Student: An arginine stands beside a hydrophobic patch on our target, a carrier domain-containing protein from Actinomycetes. How does the nanobody meet it?

Target: MITVVSDEVVRTTTLDIIVDELELDIEPADVDVDADLIDVYGADSLGLIQVLARVNKQLSIRVPREQVVDLRTVTLLVQRIIEIRDGKGADQ

Starting nanobody: QVQLQESGGGLVQAGGSLRLSCAASGNTSSINYMGWYRQAPGKEREFVAGIIGDGTFYADSVKGRFTISRDNAKNTVYLQMNSLKPEDTAVYYCAAQDFVTDLPYWGQGTQVTVSS

A model of the two together, with the target as the first chain:
Amino acid sequence: MITVVSDEVVRTTTLDIIVDELELDIEPADVDVDADLIDVYGADSLGLIQVLARVNKQLSIRVPREQVVDLRTVTLLVQRIIEIRDGKGADQ
Amino acid sequence: QVQLQESGGGLVQAGGSLRLSCAASGNTSSINYMGWYRQAPGKEREFVAGIIGDGTFYADSVKGRFTISRDNAKNTVYLQMNSLKPEDTAVYYCAAQDFVTDLPYWGQGTQVTVSS
Repeated sequence: MITVVSDEVVRTTTLDIIVDELELDIEPADVDVDADLIDVYGADSLGLIQVLARVNKQLSIRVPREQVVDLRTVTLLVQRIIEIRDGKGADQ
Repeated sequence: QVQLQESGGGLVQAGGSLRLSCAASGNTSSINYMGWYRQAPGKEREFVAGIIGDGTFYADSVKGRFTISRDNAKNTVYLQMNSLKPEDTAVYYCAAQDFVTDLPYWGQGTQVTVSS
């Protein structure tokens, strides 16, 4: 049986990408997932776009990059990634 | 390749306004993100504003004072800077990203100096 990428894998992979790409000086487990990444963690819009590019490369889940304007927290990013995974159907 | 050319920098009194421009040339068909960064002496480069399509981003320090806009026909992004403060003094850099190659591009920078 082929399984889709689990919610937990989406969450942990996205957190790891965020910490690495935005060069945060904290462990992924210490990130406040509801904090605004630009205002609280000093992310920039280019960095957030690059996070989405890496999610696509690692998980094959493409979030339209224009949507990043509204996806300024880890929680919102993970939720949108899961929604897109579910809206494209399951790969067999 | 893509080249970015900033213009519009200069010296301005506090409270004044300045408009920066950044023109993109070359193979620009996949340039979907454009934005502005700045670097003051002795500090790291920091994000100022960015634009994708109709969506805009601003750093908290410039919200309500700066406006980013884009003229897609001219492949040009603008930064309208109002109510300028001495702490806005920096070299302002244009940035762009190609969404097909994921390559970022940077301009050479334009100096903005705000005197009190």

Tutor: That is target Arg65, met by binder Phe99 and Asp102, while binder Tyr33 covers target Leu46 and Ile49. All structures and outcomes here are computed predictions, plausible but unconfirmed by measurement.

Student: The first round edits the binder with p.Tyr33Met and p.Gly50Asn. Tyr33 also hydrogen-bonds to target Ser45, which Gly50 grazes. What happens?

Tutor: Predicted binding is weaker, with no reliable pose. Losing the ring and hydroxyl may hurt, or asparagine may crowd the interface.

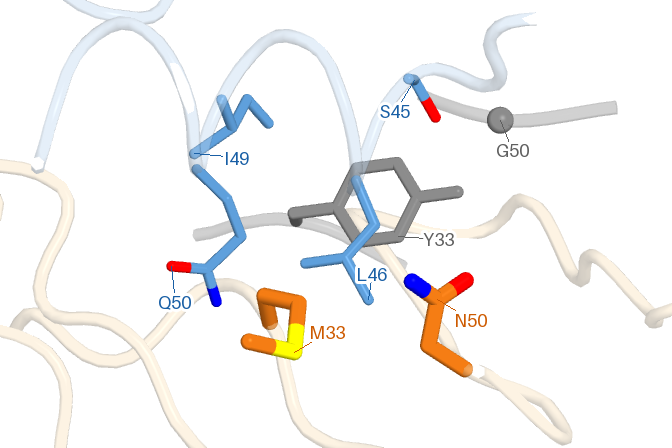
Edits p.Tyr33Met and p.Gly50Asn near target Ser45, Leu46 and Ile49, with old side chains gray, new ones orange and target residues blue. In every panel, a dashed line is a polar contact in that particular model; the text goes by what most predictions agree on, which may be fewer bonds.

Student: What about p.Thr56Ser, p.Phe99Tyr and p.Asp102Tyr? Thr56 brushes target Val69, Phe99 lies against target Ile49 and Arg65, and Asp102 forms salt bridges with target Lys57 and Arg65.

Tutor: This scores below the start, and its placement is uncertain. Tyrosine cannot replace those salt bridges, which may contribute.

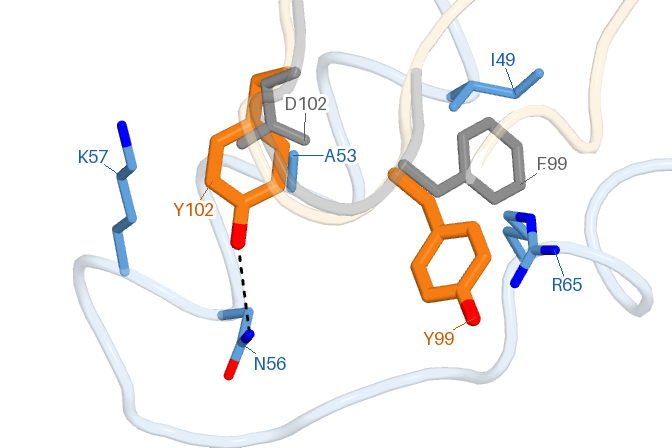
Edits p.Asp102Tyr and p.Phe99Tyr near target Ile49, Lys57 and Arg65.

Student: And p.Gly50Lys with p.Ile52Leu? Gly50 sits by target Ser45, and Ile52 against target Glu66.

Tutor: The pair is predicted to be harmful. No dependable pose emerges; perhaps lysine cannot fit where glycine does.

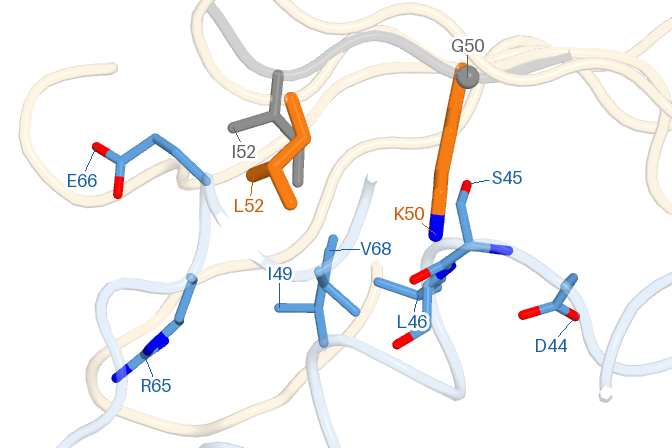
Edits p.Ile52Leu and p.Gly50Lys, overlaid on the earlier pose, near target Ser45 and Glu66.

Student: Next come p.Tyr33Phe and p.Thr56Val, at contacts with target Ser45 and Val69, respectively.

Tutor: Predicted binding weakens and the pose is unresolved. Phenylalanine keeps the ring but lacks the hydroxyl, so the hydrogen bond may matter.

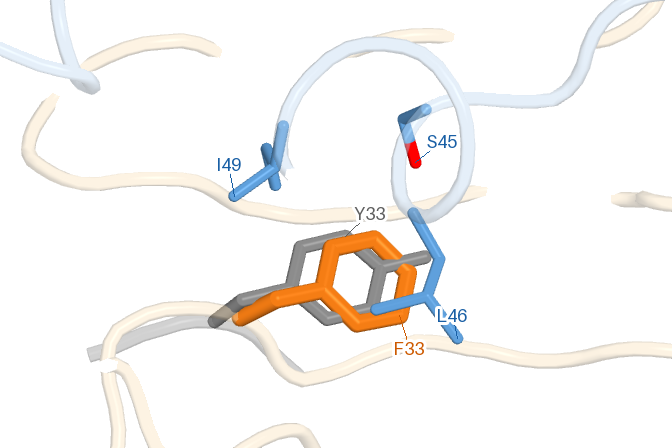
Edit p.Tyr33Phe, overlaid on the earlier pose, near target Ser45, Leu46 and Ile49.

Student: How about p.Thr28Val, p.Phe57Asn and p.Gln97His? Thr28 has no stable partner, Phe57 nestles among target Ile38, Ser45, Val68 and Val69, and Gln97 meets target Leu46.

Tutor: They score below the start, without a trustworthy pose. Small, polar asparagine probably suits that largely hydrophobic patch poorly.

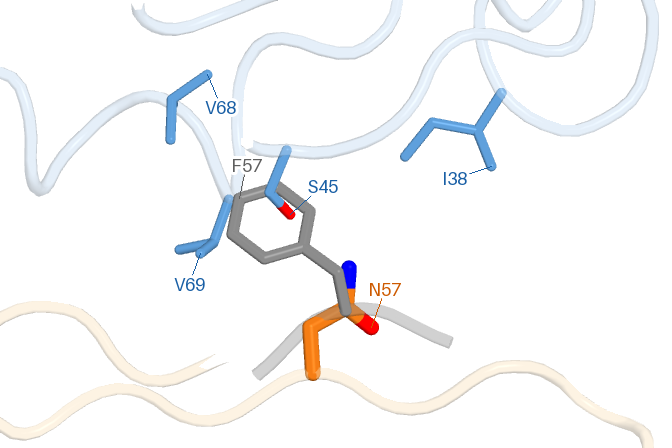
Edit p.Phe57Asn near target Ile38, Val68 and Val69.

Student: And p.Asp54Ser with p.Pro104Val? Asp54 makes no lasting contact, and Pro104 skims target Leu46.

Tutor: Predicted binding is stronger, so both carry forward. Their contacts stay much the same, but binder Tyr37 gains target Leu46. Removing a negative charge facing an acidic target might also help.

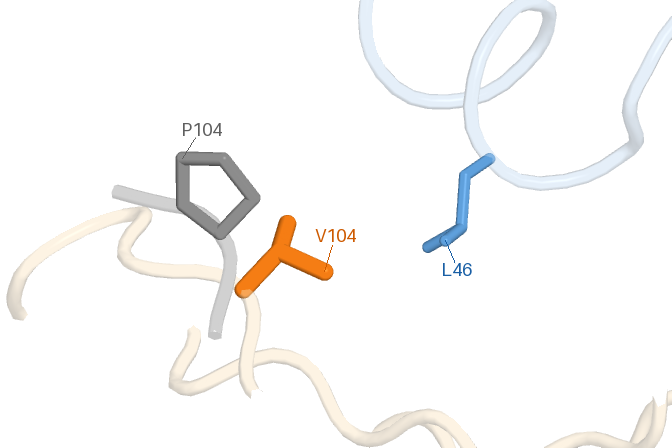
Edit p.Pro104Val beside target Leu46.

Student: Then p.Gly55Phe and p.Phe99Met? Gly55 grazes target Val69, while Phe99 adds a backbone hydrogen bond with target Arg65 to its packing.

Tutor: This scores far below the best design so far, with no clear pose. Either added bulk at the glycine or the lost ring could be responsible.

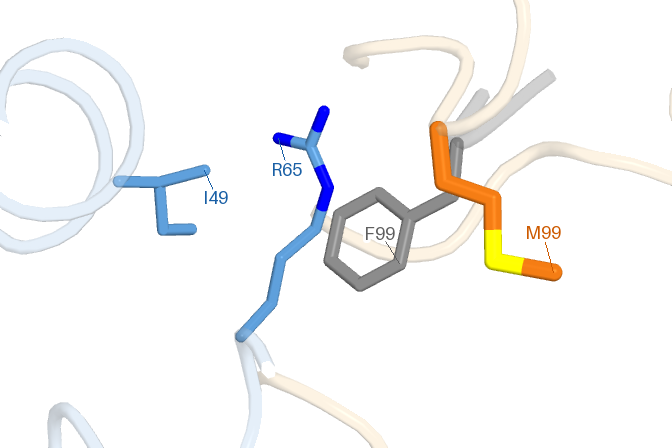
Edit p.Phe99Met near target Ile49 and Arg65.

Student: What of p.Ile52Leu, p.Gln97Met and p.Val100Glu? Ile52 meets target Glu66, Gln97 meets target Leu46, and Val100 lacks a steady partner.

Tutor: They are predicted to be helpful, and all are kept. Leu52 adds target Ile49 and Val69, Met97 also adds Ile49, and Glu100 stays unengaged. Binder Val104 replaces Tyr37 against target Leu46. Broader hydrophobic coverage likely helps, suggesting that lysine is the problem in the earlier round with Leu52.

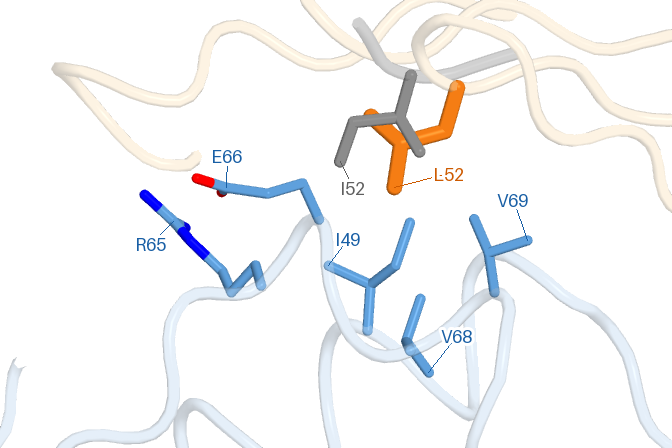
Edit p.Ile52Leu near target Ile49, Glu66 and Val69.

Student: Now p.Leu52Glu and p.Phe99Pro? Both old residues touch target Ile49, and Leu52 also touches target Glu66 and Val69.

Tutor: Predicted binding is far weaker, and the placement doubtful. Glutamate may repel target Glu66, and proline may distort the CDR3 loop.

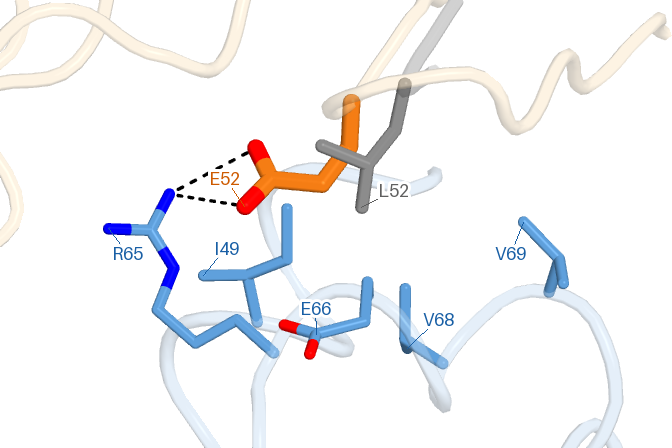
Edit p.Leu52Glu near target Ile49, Glu66 and Val69.

Student: And p.Phe57Met, p.Tyr58Leu and p.Phe99Ile? The phenylalanines cover the patches around target Val68 and Ile49, and Tyr58 brushes target Ile38 and Asp39.

Tutor: The set is predicted to be very harmful, leaving no reliable pose. Hydrophobicity alone may not substitute for flat aromatic rings.

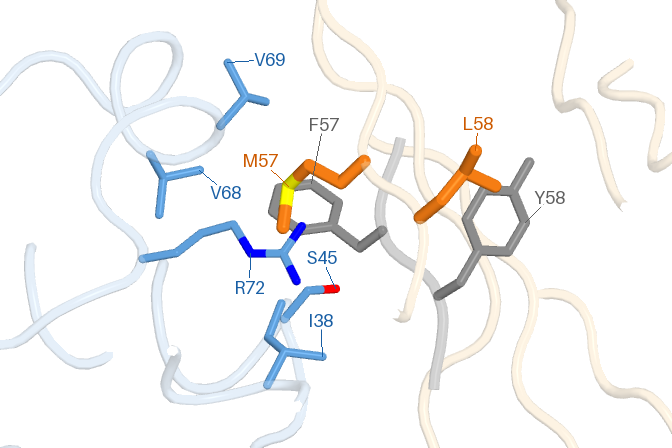
Edits p.Phe57Met and p.Tyr58Leu near target Ile38, Val68 and Val69.

Student: What about p.Phe99Gln and p.Asp102Asn, where both old residues hold target Arg65?

Tutor: They score far below the best design so far. Gln99 only grazes the arginine and loses target Ile49, while Asn102 trades the salt bridge for a hydrogen bond. Both losses probably count.

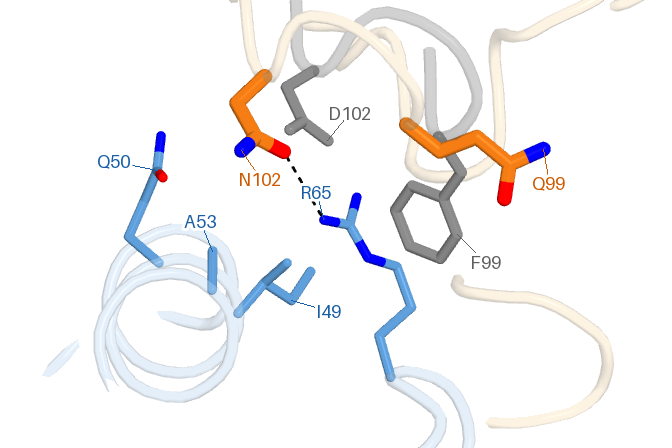
Edits p.Phe99Gln and p.Asp102Asn near target Ile49 and Arg65.

Student: Next are p.Asn32Asp, p.Leu52Ile and p.Met97Phe. Asn32 has no regular contact, while Leu52 and Met97 share target Ile49.

Tutor: These are predicted to be harmless but no real gain, so none is kept. Asp32 forms a salt bridge with target Arg65, Ile52 trades target Val69 for Arg65, and Phe97 adds target Gln50. Losses may offset this, including binder Lys63's bridge to target Asp39 and binder Phe99's contact with target Ile49.

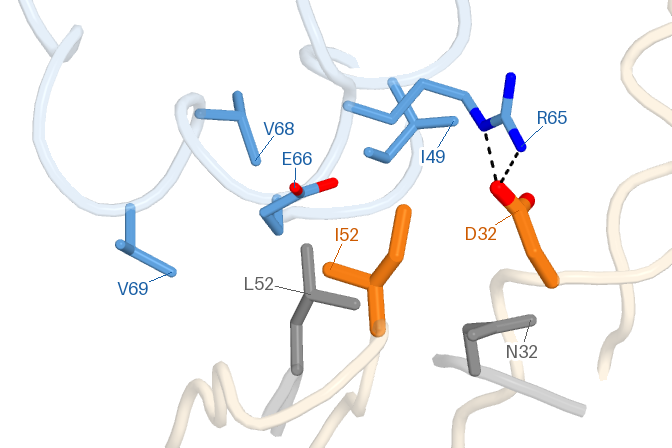
Edits p.Leu52Ile and p.Asn32Asp near target Ile49, Arg65 and Glu66.

Student: And p.Tyr33Arg, p.Gly55Ala and p.Phe57Ile? Both rings rest against target Ser45, and Gly55 skims target Val69.

Tutor: Predicted binding is much weaker, with the pose unsettled. Removing both rings plausibly strips away central packing.

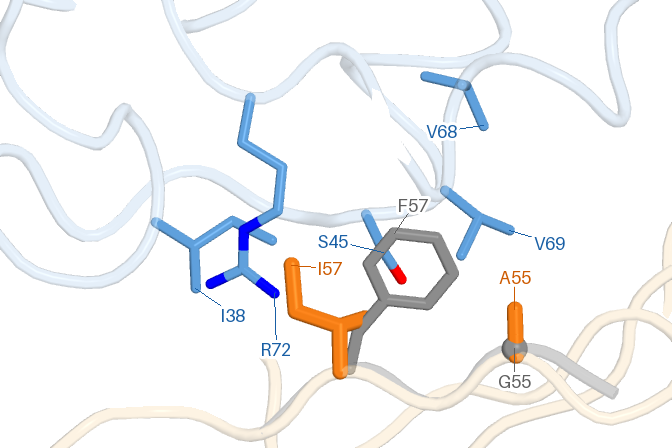
Edits p.Phe57Ile and p.Gly55Ala, overlaid on the earlier pose, near target Ile38 and Val69.

Student: How do p.Tyr58Val and p.Val104Met fare? Tyr58 lightly touches target Ile38 and Asp39, and Val104 leans on target Leu46.

Tutor: They score far below the best design so far. Val58 still brushes Ile38, and Met104 retains Leu46, joined by binder Tyr37. The contacts don't explain the drop.

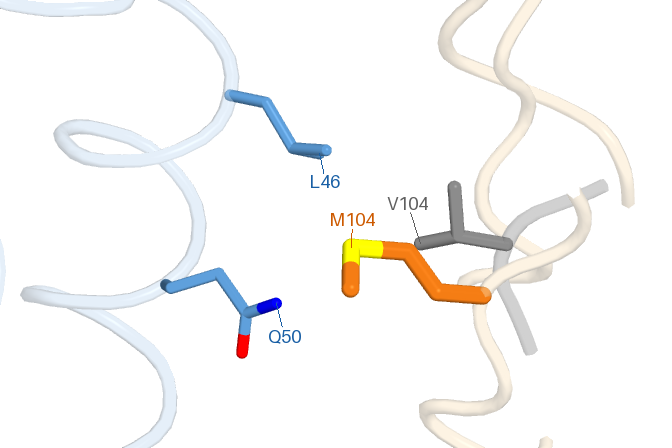
Edit p.Val104Met near target Leu46 and Gln50.

Student: Then p.Tyr58Lys with p.Asp102Gln, changing that same tyrosine and the bridge to target Arg65?

Tutor: Together they are predicted to be very harmful. Lys58 grazes target Arg72, Gln102 only skims target Ala53, and binder Asp60 meets target Asp39. The lost bridge and neighboring like charges are plausible causes.

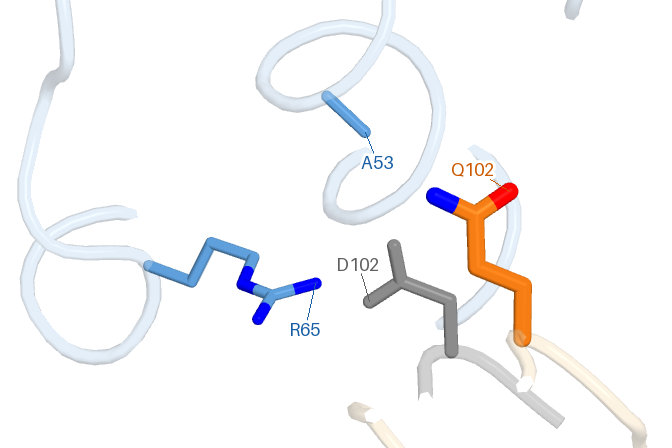
Edit p.Asp102Gln near target Ala53 and Arg65.

Student: What about p.Asn32Gly and p.Leu52Val? Asn32 is unengaged, and Leu52 spans target Ile49, Glu66 and Val69.

Tutor: Predicted binding is stronger, and both are kept. Gly32 has no steady partner, and Val52 retains Glu66 and Val69. Binder Asp102 gains target Ala53, while binder Phe99 gains target Glu66 but loses its backbone bond to Arg65. Smaller residues may let the loops settle differently.

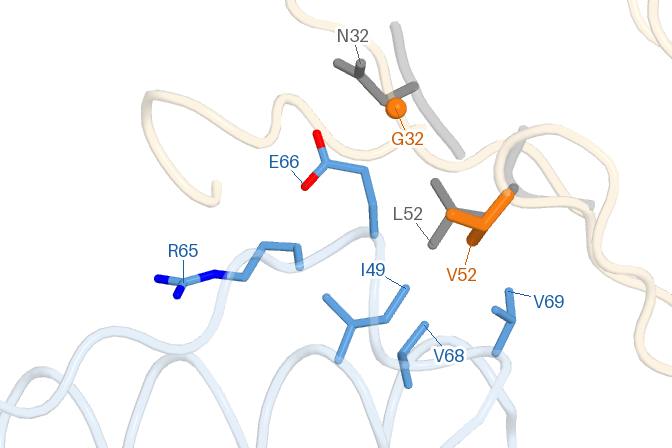
Edits p.Leu52Val and p.Asn32Gly near target Arg65, Glu66 and Val69.

Student: And p.Gly55Phe with p.Asp102Glu? Gly55 brushes target Val69, while Asp102 meets target Ala53 and Arg65.

Tutor: Predicted binding is far weaker. Glu102 keeps those contacts and adds a bridge to target Lys57, while Phe55 takes target Val69 from binder Val52. Both rounds with Phe55 fare badly, so its bulk may disturb CDR2.

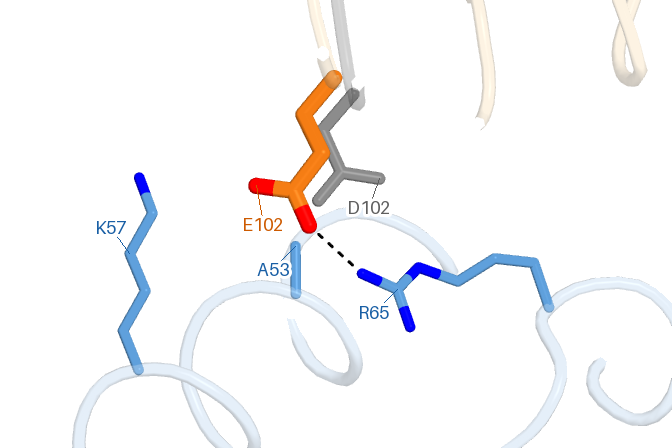
Edit p.Asp102Glu near target Ala53, Lys57 and Arg65.

Student: Which design is best overall?

Tutor: The one carrying p.Asn32Gly, p.Ile52Val, p.Asp54Ser, p.Gln97Met, p.Val100Glu and p.Pro104Val, numbered sequentially along the chain. It scores far above the start, with a moderately confident predicted interface.

Final nanobody: QVQLQESGGGLVQAGGSLRLSCAASGNTSSIGYMGWYRQAPGKEREFVAGIVGSGTFYADSVKGRFTISRDNAKNTVYLQMNSLKPEDTAVYYCAAMDFETDLVYWGQGTQVTVSS

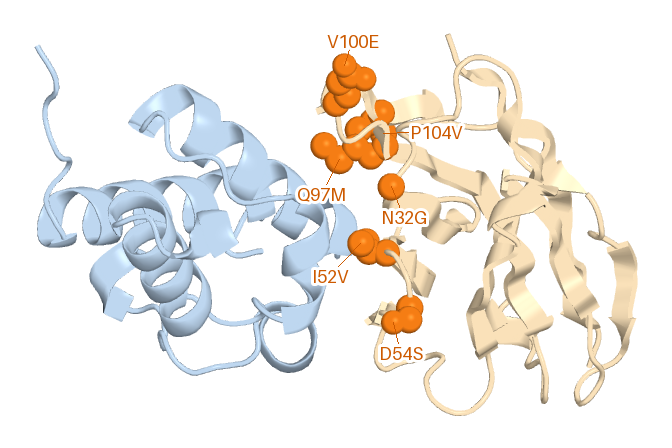
The final complex, with the target pale blue, the binder pale orange and side chains differing from the start as orange spheres.

Student: So what does this target want?

Tutor: No edit appears alone, so individual roles are inferred. The predictions favor an aromatic binder core: Tyr33 on target Ser45, Leu46 and Ile49; Phe57 on target Ile38, Val68 and Val69; and Phe99 on target Ile49 and Arg65. Around it, they favor hydrophobic Val52, Met97 and Val104, with acidic Asp102 facing target Arg65. The unedited framework also takes part, with Tyr37 and Phe47 on target Asp44, and Lys63 paired with target Asp39.

They also favor keeping binder Tyr58, despite its light contact. They disfavor replacing the core rings, enlarging binder Gly50 or Gly55, putting an acid at binder position 52, or neutralizing Asp102.